Interviewer: The target is Defective in cullin neddylation protein from Neocallimastigaceae: MDFFRSMKNKIPSLREELNDSEIFKKIYRFAFLFGRQETQRSLELDIAIGLWQLLLPNKFKHLELWCDYLQNEYKRAISRDTWNLLLEFVNTVDEKMTNYDADGAWPVLIDNFVEYAKPIINNEN

The starting nanobody, numbered sequentially along its chain, is: QVQLQESGGGLVQPGGSLRLSCAASGSTIRGLILGWYRQPPGKQREWVATIIRTWLKYYADSVKGRFAISRDNAKNTVYLQMNDLKPEDTAVYYCNAYNLLTDSWGQGTQVTVSS

Computed backbone of the complex, before any changes:
Amino acid sequence: MDFFRSMKNKIPSLREELNDSEIFKKIYRFAFLFGRQETQRSLELDIAIGLWQLLLPNKFKHLELWCDYLQNEYKRAISRDTWNLLLEFVNTVDEKMTNYDADGAWPVLIDNFVEYAKPIINNEN
Amino acid sequence: QVQLQESGGGLVQPGGSLRLSCAASGSTIRGLILGWYRQPPGKQREWVATIIRTWLKYYADSVKGRFAISRDNAKNTVYLQMNDLKPEDTAVYYCNAYNLLTDSWGQGTQVTVSS
């Protein structure tokens, strides 16, 4: 049974609760642990991308750009800190990333994504 | 909401091949997880295959090596190539598209494998 089919079966029971931002945050953070192999501390990139596409539609405008960047440029497993801080990034940084603080406590991967993404986003019509 | 319509079903002899298509309308499939399910006569619907993006693919054991799922986001379509068909593959085949917010199903297409 693949992992994503198992998640699909749970979604109907969760939908009402997912409107609460604190409950969503807990479910989001739990998804890392659920998707991670028990012998490893990090989440495999393919699984992380699938989970982001499952959990973040309509929450992260640049979701597809983020997933493409990871697939093409980063190509490594996702740490728990990066997983958790991406949701923080989604919730606090504006769509054009004008309030992003490069001196803040962001993972290097998110810093690098912002540098990659800003020219693309700001040059769009 | 995405609306899904399967096509490509039919009658085929054992060992034959069919390619199912599932055309999506109303919205893009790009951000959705796509799959194929089937319901054999008198049985419960069962999972066949899943594709995430264009390359992360999973298959039920009963179809591994014979079936191949693919998607073309530009054409808003998902496919199931079915090779080396067997009588036990006879079923109504449904495509499915989902994420956290939506879970959409097609109407199904009949595949019958009979000599």
């Amino acid at each position: 049974m693949d992992f994503f089919r198992s998640m699909k079966n749970k979604i109907p029971s969760l939908r009402e609760e997912l409107n609460d931002s604190e409950i969503f945050k807990k479910i989001y953070r739990f998804a890392f642990l659920f998707g991670r192999q028990e012998t490893q501390r990090s989440l495999e990139l393919d699984i992380a991308i699938g989970l982001w596409q499952l959990l973040l539609p309509n929450k992260f405008k640049h979701l597809e750009l983020w997933c493409d960047y990871l697939q093409n440029e980063y190509k490594r497993a996702i740490s728990r800190d990066t997983w958790n801080l991406l949701l923080e990034f989604v919730n606090t940084v504006d769509e054009k990333m004008t309030n992003y603080d490069a001196d803040g406590a962001w993972p290097v991967l998110i810093d690098n994504f912002v540098e990659y993404a800003k020219p693309i986003i700001n040059n769009e019509n | 909401q995405v609306q899904l319509q399967e096509s490509g079903g039919g009658l085929v002899q054992p060992g034959g091949s069919l390619r199912l298509s599932c055309a999506a309308s109303g919205s893009t499939i790009r951000g959705l997880i796509l799959g194929w399910y089937r319901q054999p006569p008198g049985k419960q619907r069962e999972w066949v295959a899943t594709i995430i993006r264009t390359w992360l693919k999973y298959y039920a054991d009963s179809v591994k090596g014979r079936f191949a799922i693919s998607r073309d986001n530009a054409k808003n379509t998902v496919y199931l190539q079915m090779n080396d068909l067997k009588p036990e593959d006879t079923a109504v085949y449904y495509c499915n598209a989902y994420n956290l917010l939506t879970d959409s199903w097609g109407q199904g297409t009949q595949v019958t494998v009979s000599s």

Every structure here is a model, and every binding outcome is predicted from those models rather than measured.

Say we engineer I33V, Y98D and L100I into the binder. Gain, loss, or no real change in binding?

Designer: A predicted loss, so the starting design remains our reference. Binder Ile33 and Tyr98 rest against target Leu54, and binder Leu100 against target Ile11, Leu18 and Leu55. The variant has no reliable pose. Putting a charge beside this hydrophobic patch may hurt, but no mutation is isolated.

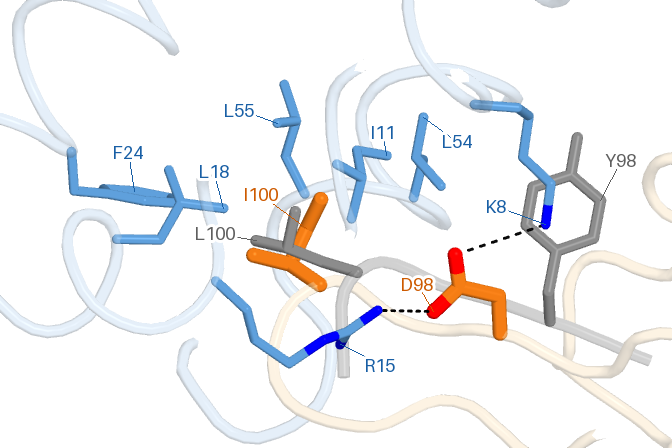
L100I and Y98D, with old side chains gray, new ones orange, and target residues including Lys8, Ile11 and Leu54 blue. Each close-up shows one of several predicted models, with close polar atoms joined by dashes; the description keeps to bonds found in a majority of the models.

Interviewer: Classify the G31S, Y98R, D103A variant as affinity-enhancing, affinity-reducing, or neutral.

Designer: Affinity-reducing, by prediction. It removes the binder's Tyr98 ring and the salt bridge from its Asp103 to target Lys8. With three mutations and an uncertain complex, the cause stays open.

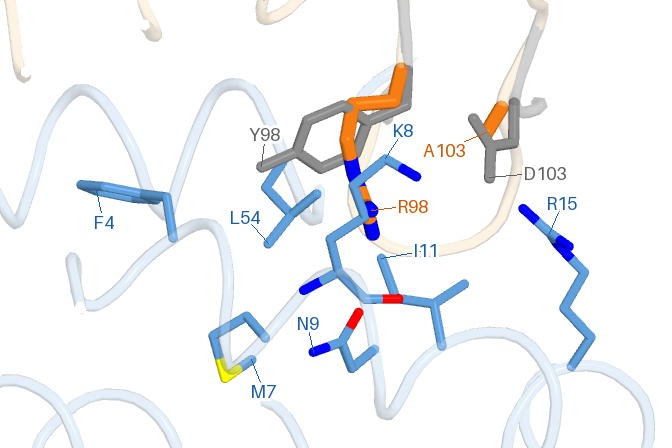
Y98R and D103A overlaid on the reference pose, near target Phe4, Lys8 and Leu54.

Interviewer: With R30S, R53Q and L100Y, does the binder become less sticky?

Designer: No, it is predicted to be stickier, and becomes the reference. Both binder arginines give up salt bridges to target Glu64 and Asp68. Binder Ser30 makes little contact, but binder Gln53 hydrogen-bonds to the target's own Gln53 and meets its Cys67. In CDR3, Tyr100 keeps the backbone hydrogen bonds and also reaches target Phe24 and Lys59. The three mutations share the credit.

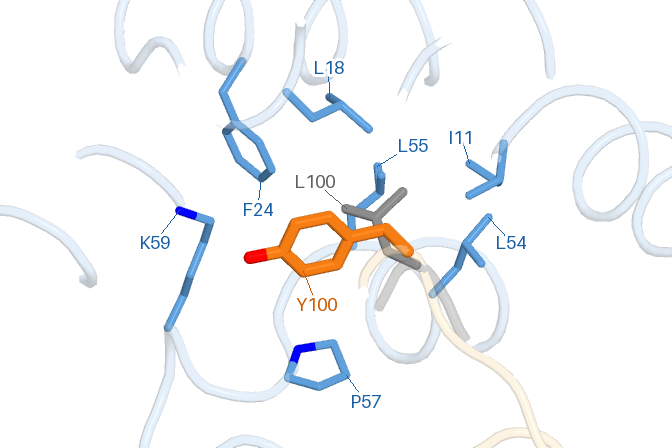
L100Y among target Ile11, Phe24, Leu55 and Lys59.

Interviewer: Say we introduce Y100I. Gain, loss, or no real change?

Designer: No real predicted change, so the binder keeps Tyr100. Isoleucine trades target Phe24 and Lys59 for Leu54 and Pro57, with the backbone hydrogen bonds intact. This hydrophobic patch seems to accept either shape.

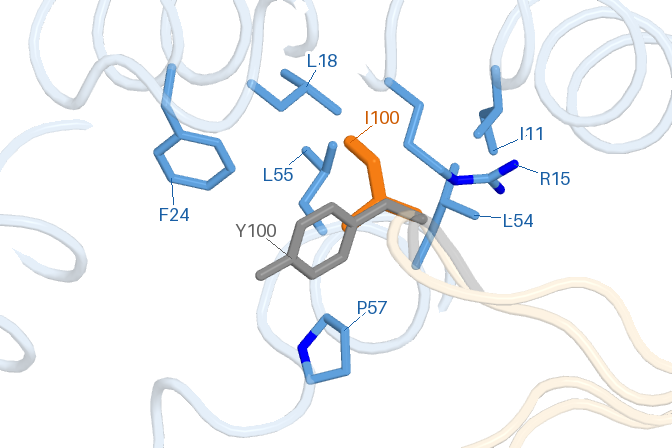
Y100I among target Phe24, Leu54 and Pro57.

Interviewer: How would you classify Q53I, W55I and L101D together?

Designer: Strongly affinity-reducing in the prediction, with no dependable pose. Binder Gln53 and Trp55 hydrogen-bond to target Gln53 and Gln71 respectively, which isoleucine side chains cannot do. Binder Leu101, beside target Asn58, also becomes charged. Any of these could matter.

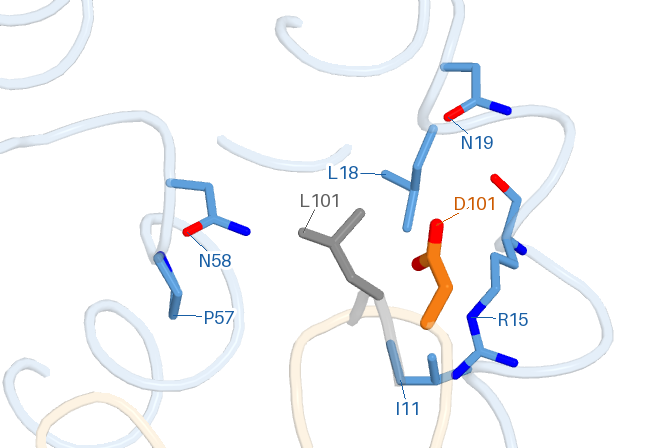
L101D overlaid on the reference pose, near target Arg15 and Asn58.

Interviewer: Does I33L make the binder less sticky?

Designer: Yes, far less sticky, as modelled. Ile33 in CDR1 fits against target Gln53 and Leu54, while the leucine variant cannot be placed reliably. Both are hydrophobic, so the position of the branch probably matters.

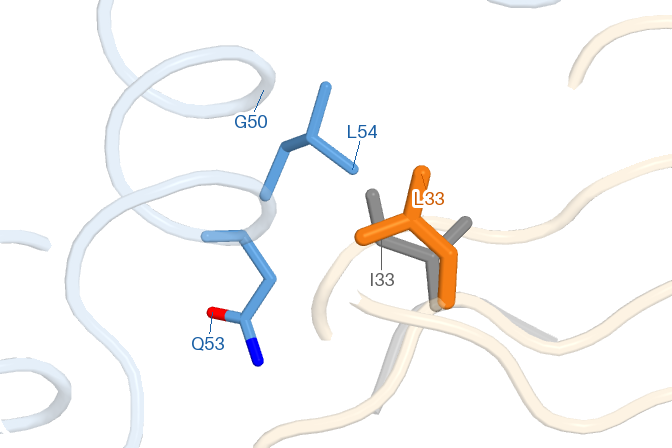
I33L beside target Gly50, Gln53 and Leu54.

Interviewer: Suppose we make Y58E. Gain, loss, or no real change?

Designer: A large predicted loss, leaving the pose uncertain. Tyr58 in CDR2 lies against target Met1 and Phe4, and a carboxylate is probably a poor partner for those nonpolar side chains.

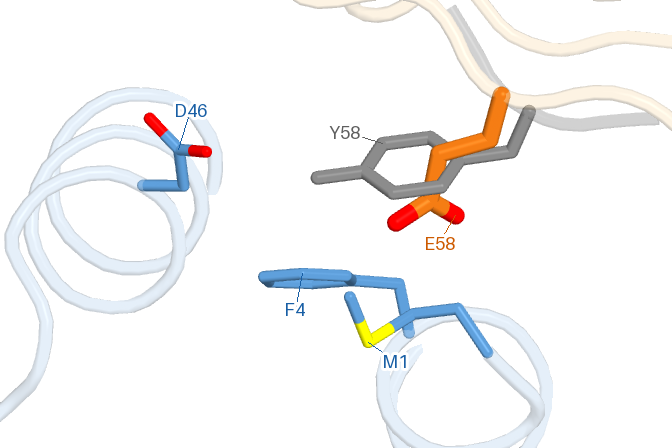
Y58E beside target Met1, Phe4 and Asp46.

Interviewer: Is N99M enhancing, reducing, or neutral for affinity?

Designer: Sharply reducing, by prediction. Asn99 in CDR3 touches target Pro57. The longer methionine may not fit, though there is no trustworthy pose to check.

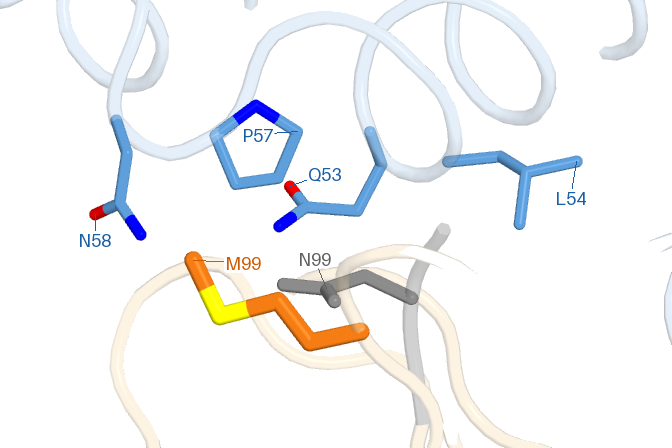
N99M overlaid on the reference pose, near target Leu54 and Pro57.

Interviewer: With I33L, N96Q and N99Q, is the binder less sticky?

Designer: Yes, much less in the prediction, with no settled pose. Binder Asn96 only grazes target Lys8, while binder Ile33 and Asn99 meet target Leu54 and Pro57 respectively. I33L is damaging alone and could suffice here.

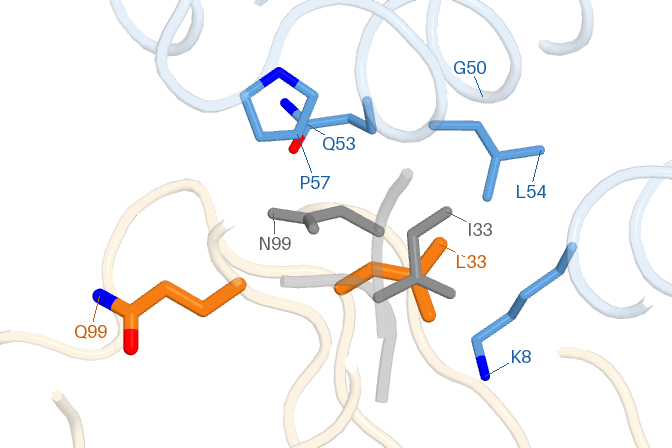
I33L and N99Q near target Gln53, Leu54 and Pro57.

Interviewer: Say we engineer in I52T. Gain, loss, or no real change?

Designer: A large computed loss, and an unreliable complex. Ile52 in CDR2 covers target Phe4, Gly50 and Gln53. Threonine is similarly branched but smaller and polar, so it probably fills that space poorly.

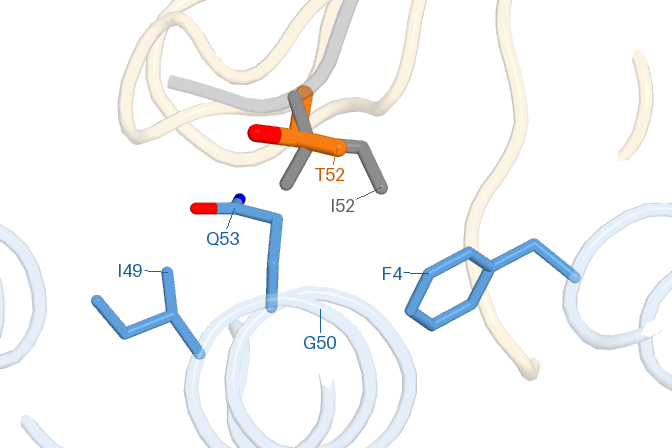
I52T overlaid on the reference pose, near target Phe4, Gly50 and Gln53.

Interviewer: Classify the D103T variant.

Designer: Strongly affinity-reducing, as modelled, with no clear placement. Asp103 in CDR3 forms a salt bridge with target Lys8. Neutral threonine cannot, which suggests that this charge pair matters.

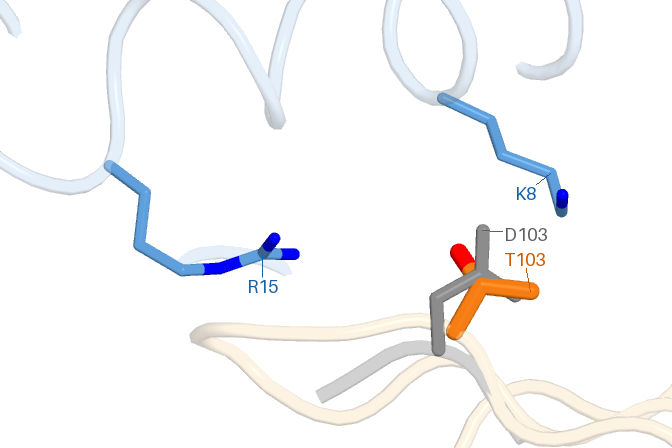
D103T overlaid on the reference pose, near target Lys8 and Arg15.

Interviewer: Do I33V, Q53R and N96R make the binder less sticky?

Designer: Yes, far less by prediction, and the new contacts are uncertain. Valine shortens the binder's reach toward target Leu54, one arginine replaces the hydrogen-bond partner of target Gln53, and the other adds positive charge near target Lys8. Their effects cannot be separated.

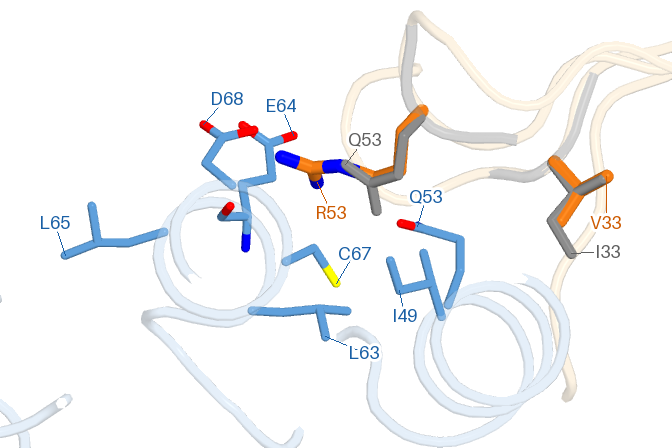
Q53R and I33V overlaid on the reference pose, near target Gln53, Glu64 and Asp68.

Interviewer: Take Y58I, Y98K and N99G. Gain, loss, or no real change?

Designer: A large predicted loss, without a credible pose. The binder gives up the rings that meet target Phe4 and Leu54, and the side chain by target Pro57. Lost packing is a plausible cause.

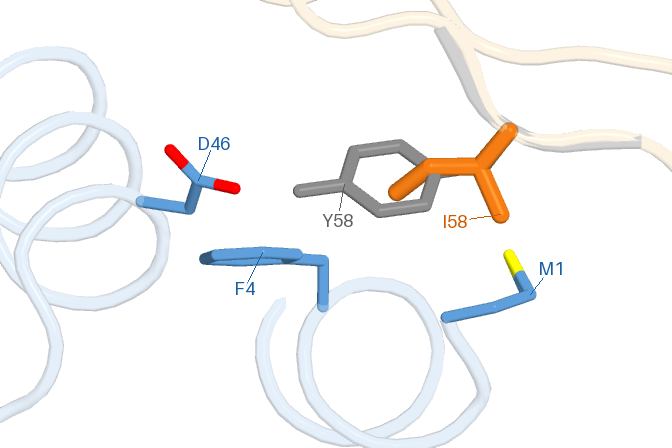
Y58I overlaid on the reference pose, near target Met1 and Phe4.

Interviewer: Is N96F affinity-enhancing, affinity-reducing, or neutral?

Designer: Predicted to be strongly affinity-reducing. Binder Asn96 only brushes target Lys8, and the variant's placement is unclear, so contacts don't explain it.

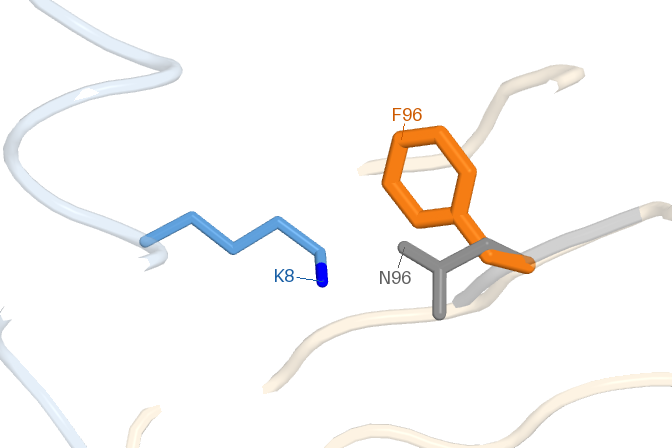
N96F overlaid on the reference pose, near target Lys8.

Interviewer: With N96Y, does the binder become less sticky?

Designer: Yes, much less, as computed. Adding a hydroxyl still gives no reliable pose, so perhaps an aromatic ring is too bulky at this spot near target Lys8.

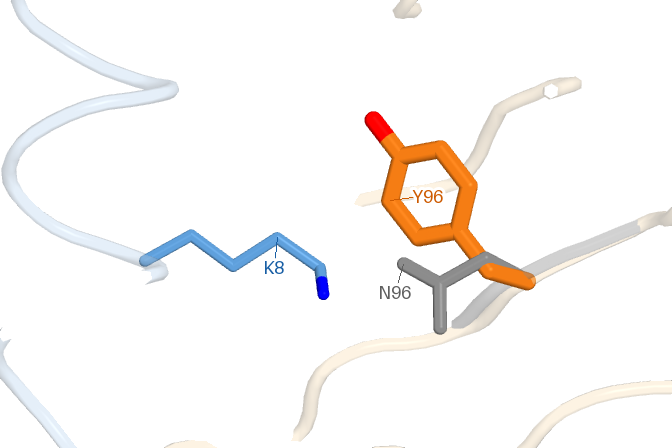
N96Y overlaid on the reference pose, near target Lys8.

Interviewer: Say we introduce Y58Q. Gain, loss, or no real change?

Designer: A large predicted loss, with the pose unresolved. Neutral glutamine suffers as glutamate does, suggesting that the problem is losing the ring against target Met1 and Phe4, rather than charge alone.

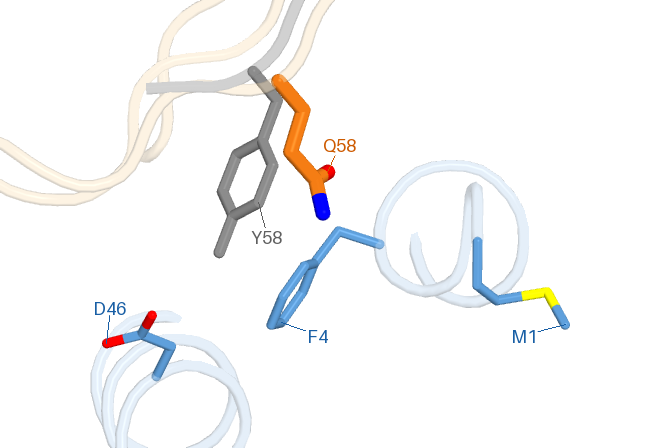
Y58Q beside target Met1, Phe4 and Asp46.

Interviewer: How would you classify L32F?

Designer: Strongly affinity-enhancing in the prediction, and it becomes the reference. This CDR1 position only skims target Gln53 before and after, so direct contacts don't explain the gain. Phenylalanine might help support the loop.

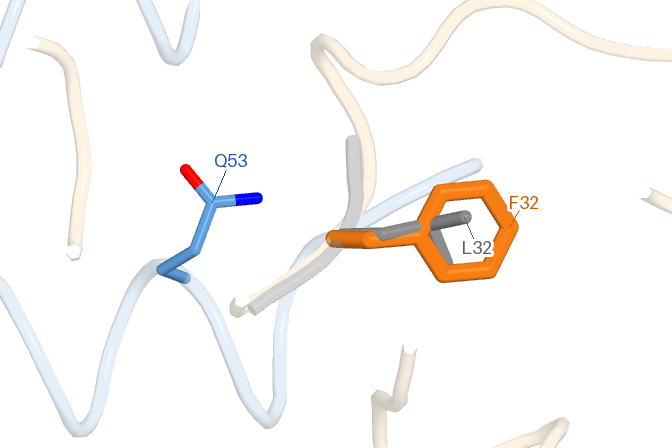
L32F near target Gln53.

Interviewer: With G31M, Y98F and L101F, is the binder less sticky?

Designer: No, it is modelled as stickier, and all three join the reference. Binder Met31 trades glycine's backbone hydrogen bond to target Gln53 for contact with target Pro57 and Asn58. Binder Phe98 loses tyrosine's hydrogen bond to the backbone of target Phe4, but now lies against that residue and its neighbour Arg5. Binder Phe101 stays on target Asn58, while it and binder Tyr100 lose their backbone bonds to target Arg15.

Elsewhere, framework Tyr37 gains hydrogen bonds to target Asp2 and Arg5. The new contacts may outweigh the lost ones, but no single mutation earns the credit.

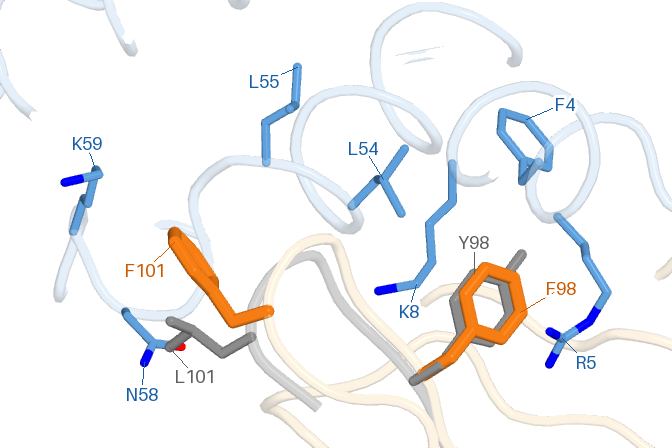
Y98F and L101F among target Phe4, Arg5, Leu54 and Asn58.

Interviewer: Suppose we make N96I. Gain, loss, or no real change?

Designer: A predicted gain, and it is kept. In this reference, binder Asn96 hydrogen-bonds to target Arg5. Isoleucine rests against that arginine instead, and binder Asp103 regains its salt bridge to target Lys8, though binder Tyr37 loses its bond to target Arg5. A compact hydrophobic group may fit where rings do not, but the aromatic variants come from an earlier reference.

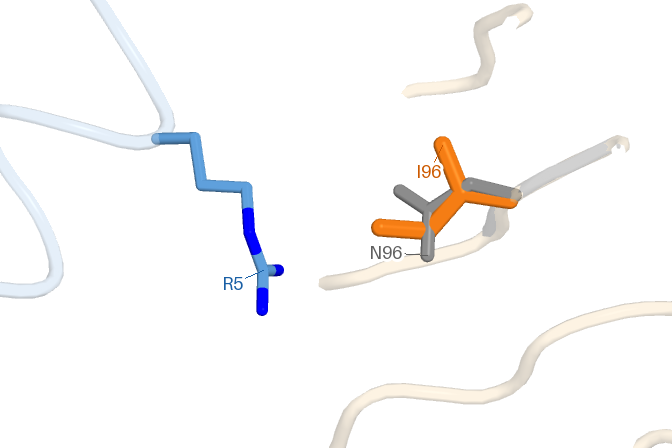
N96I beside target Arg5.

Interviewer: Which design is best overall?

Designer: The one carrying R30S, G31M, L32F, R53Q, N96I, Y98F, L100Y and L101F. It has a confidently modelled interface and is predicted to bind far better than the start: QVQLQESGGGLVQPGGSLRLSCAASGSTISMFILGWYRQPPGKQREWVATIIQTWLKYYADSVKGRFAISRDNAKNTVYLQMNDLKPEDTAVYYCIAFNYFTDSWGQGTQVTVSS

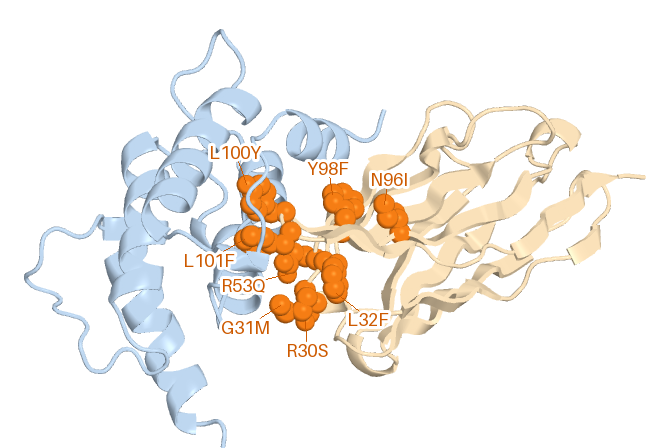
The final complex, with the target pale blue, the binder pale orange and the mutated side chains as orange spheres.

Interviewer: What does this target want from a binder?

Designer: The predictions favor closely fitted hydrophobic side chains around target Phe4 and Leu54, supplied by binder Ile33, Ile52 and the rings at 58 and 98. Binder position 100 takes tyrosine or isoleucine against target Ile11 and Leu55, with its backbone bonded to target Leu54. They also favor binder Asn99 by target Pro57, Asp103 paired with target Lys8, Ile96 against target Arg5, and the binder's Phe32 despite its scant contact. Binder Gln53 and Trp55 cover the area around target Cys67, though their support comes only from combined mutations.

On the binder, the predictions argue against leucine at 33, threonine at 52, flexible polar residues at 58, aromatics at 96, methionine at 99, losing the acid at 103 and, less certainly, a charge at 98.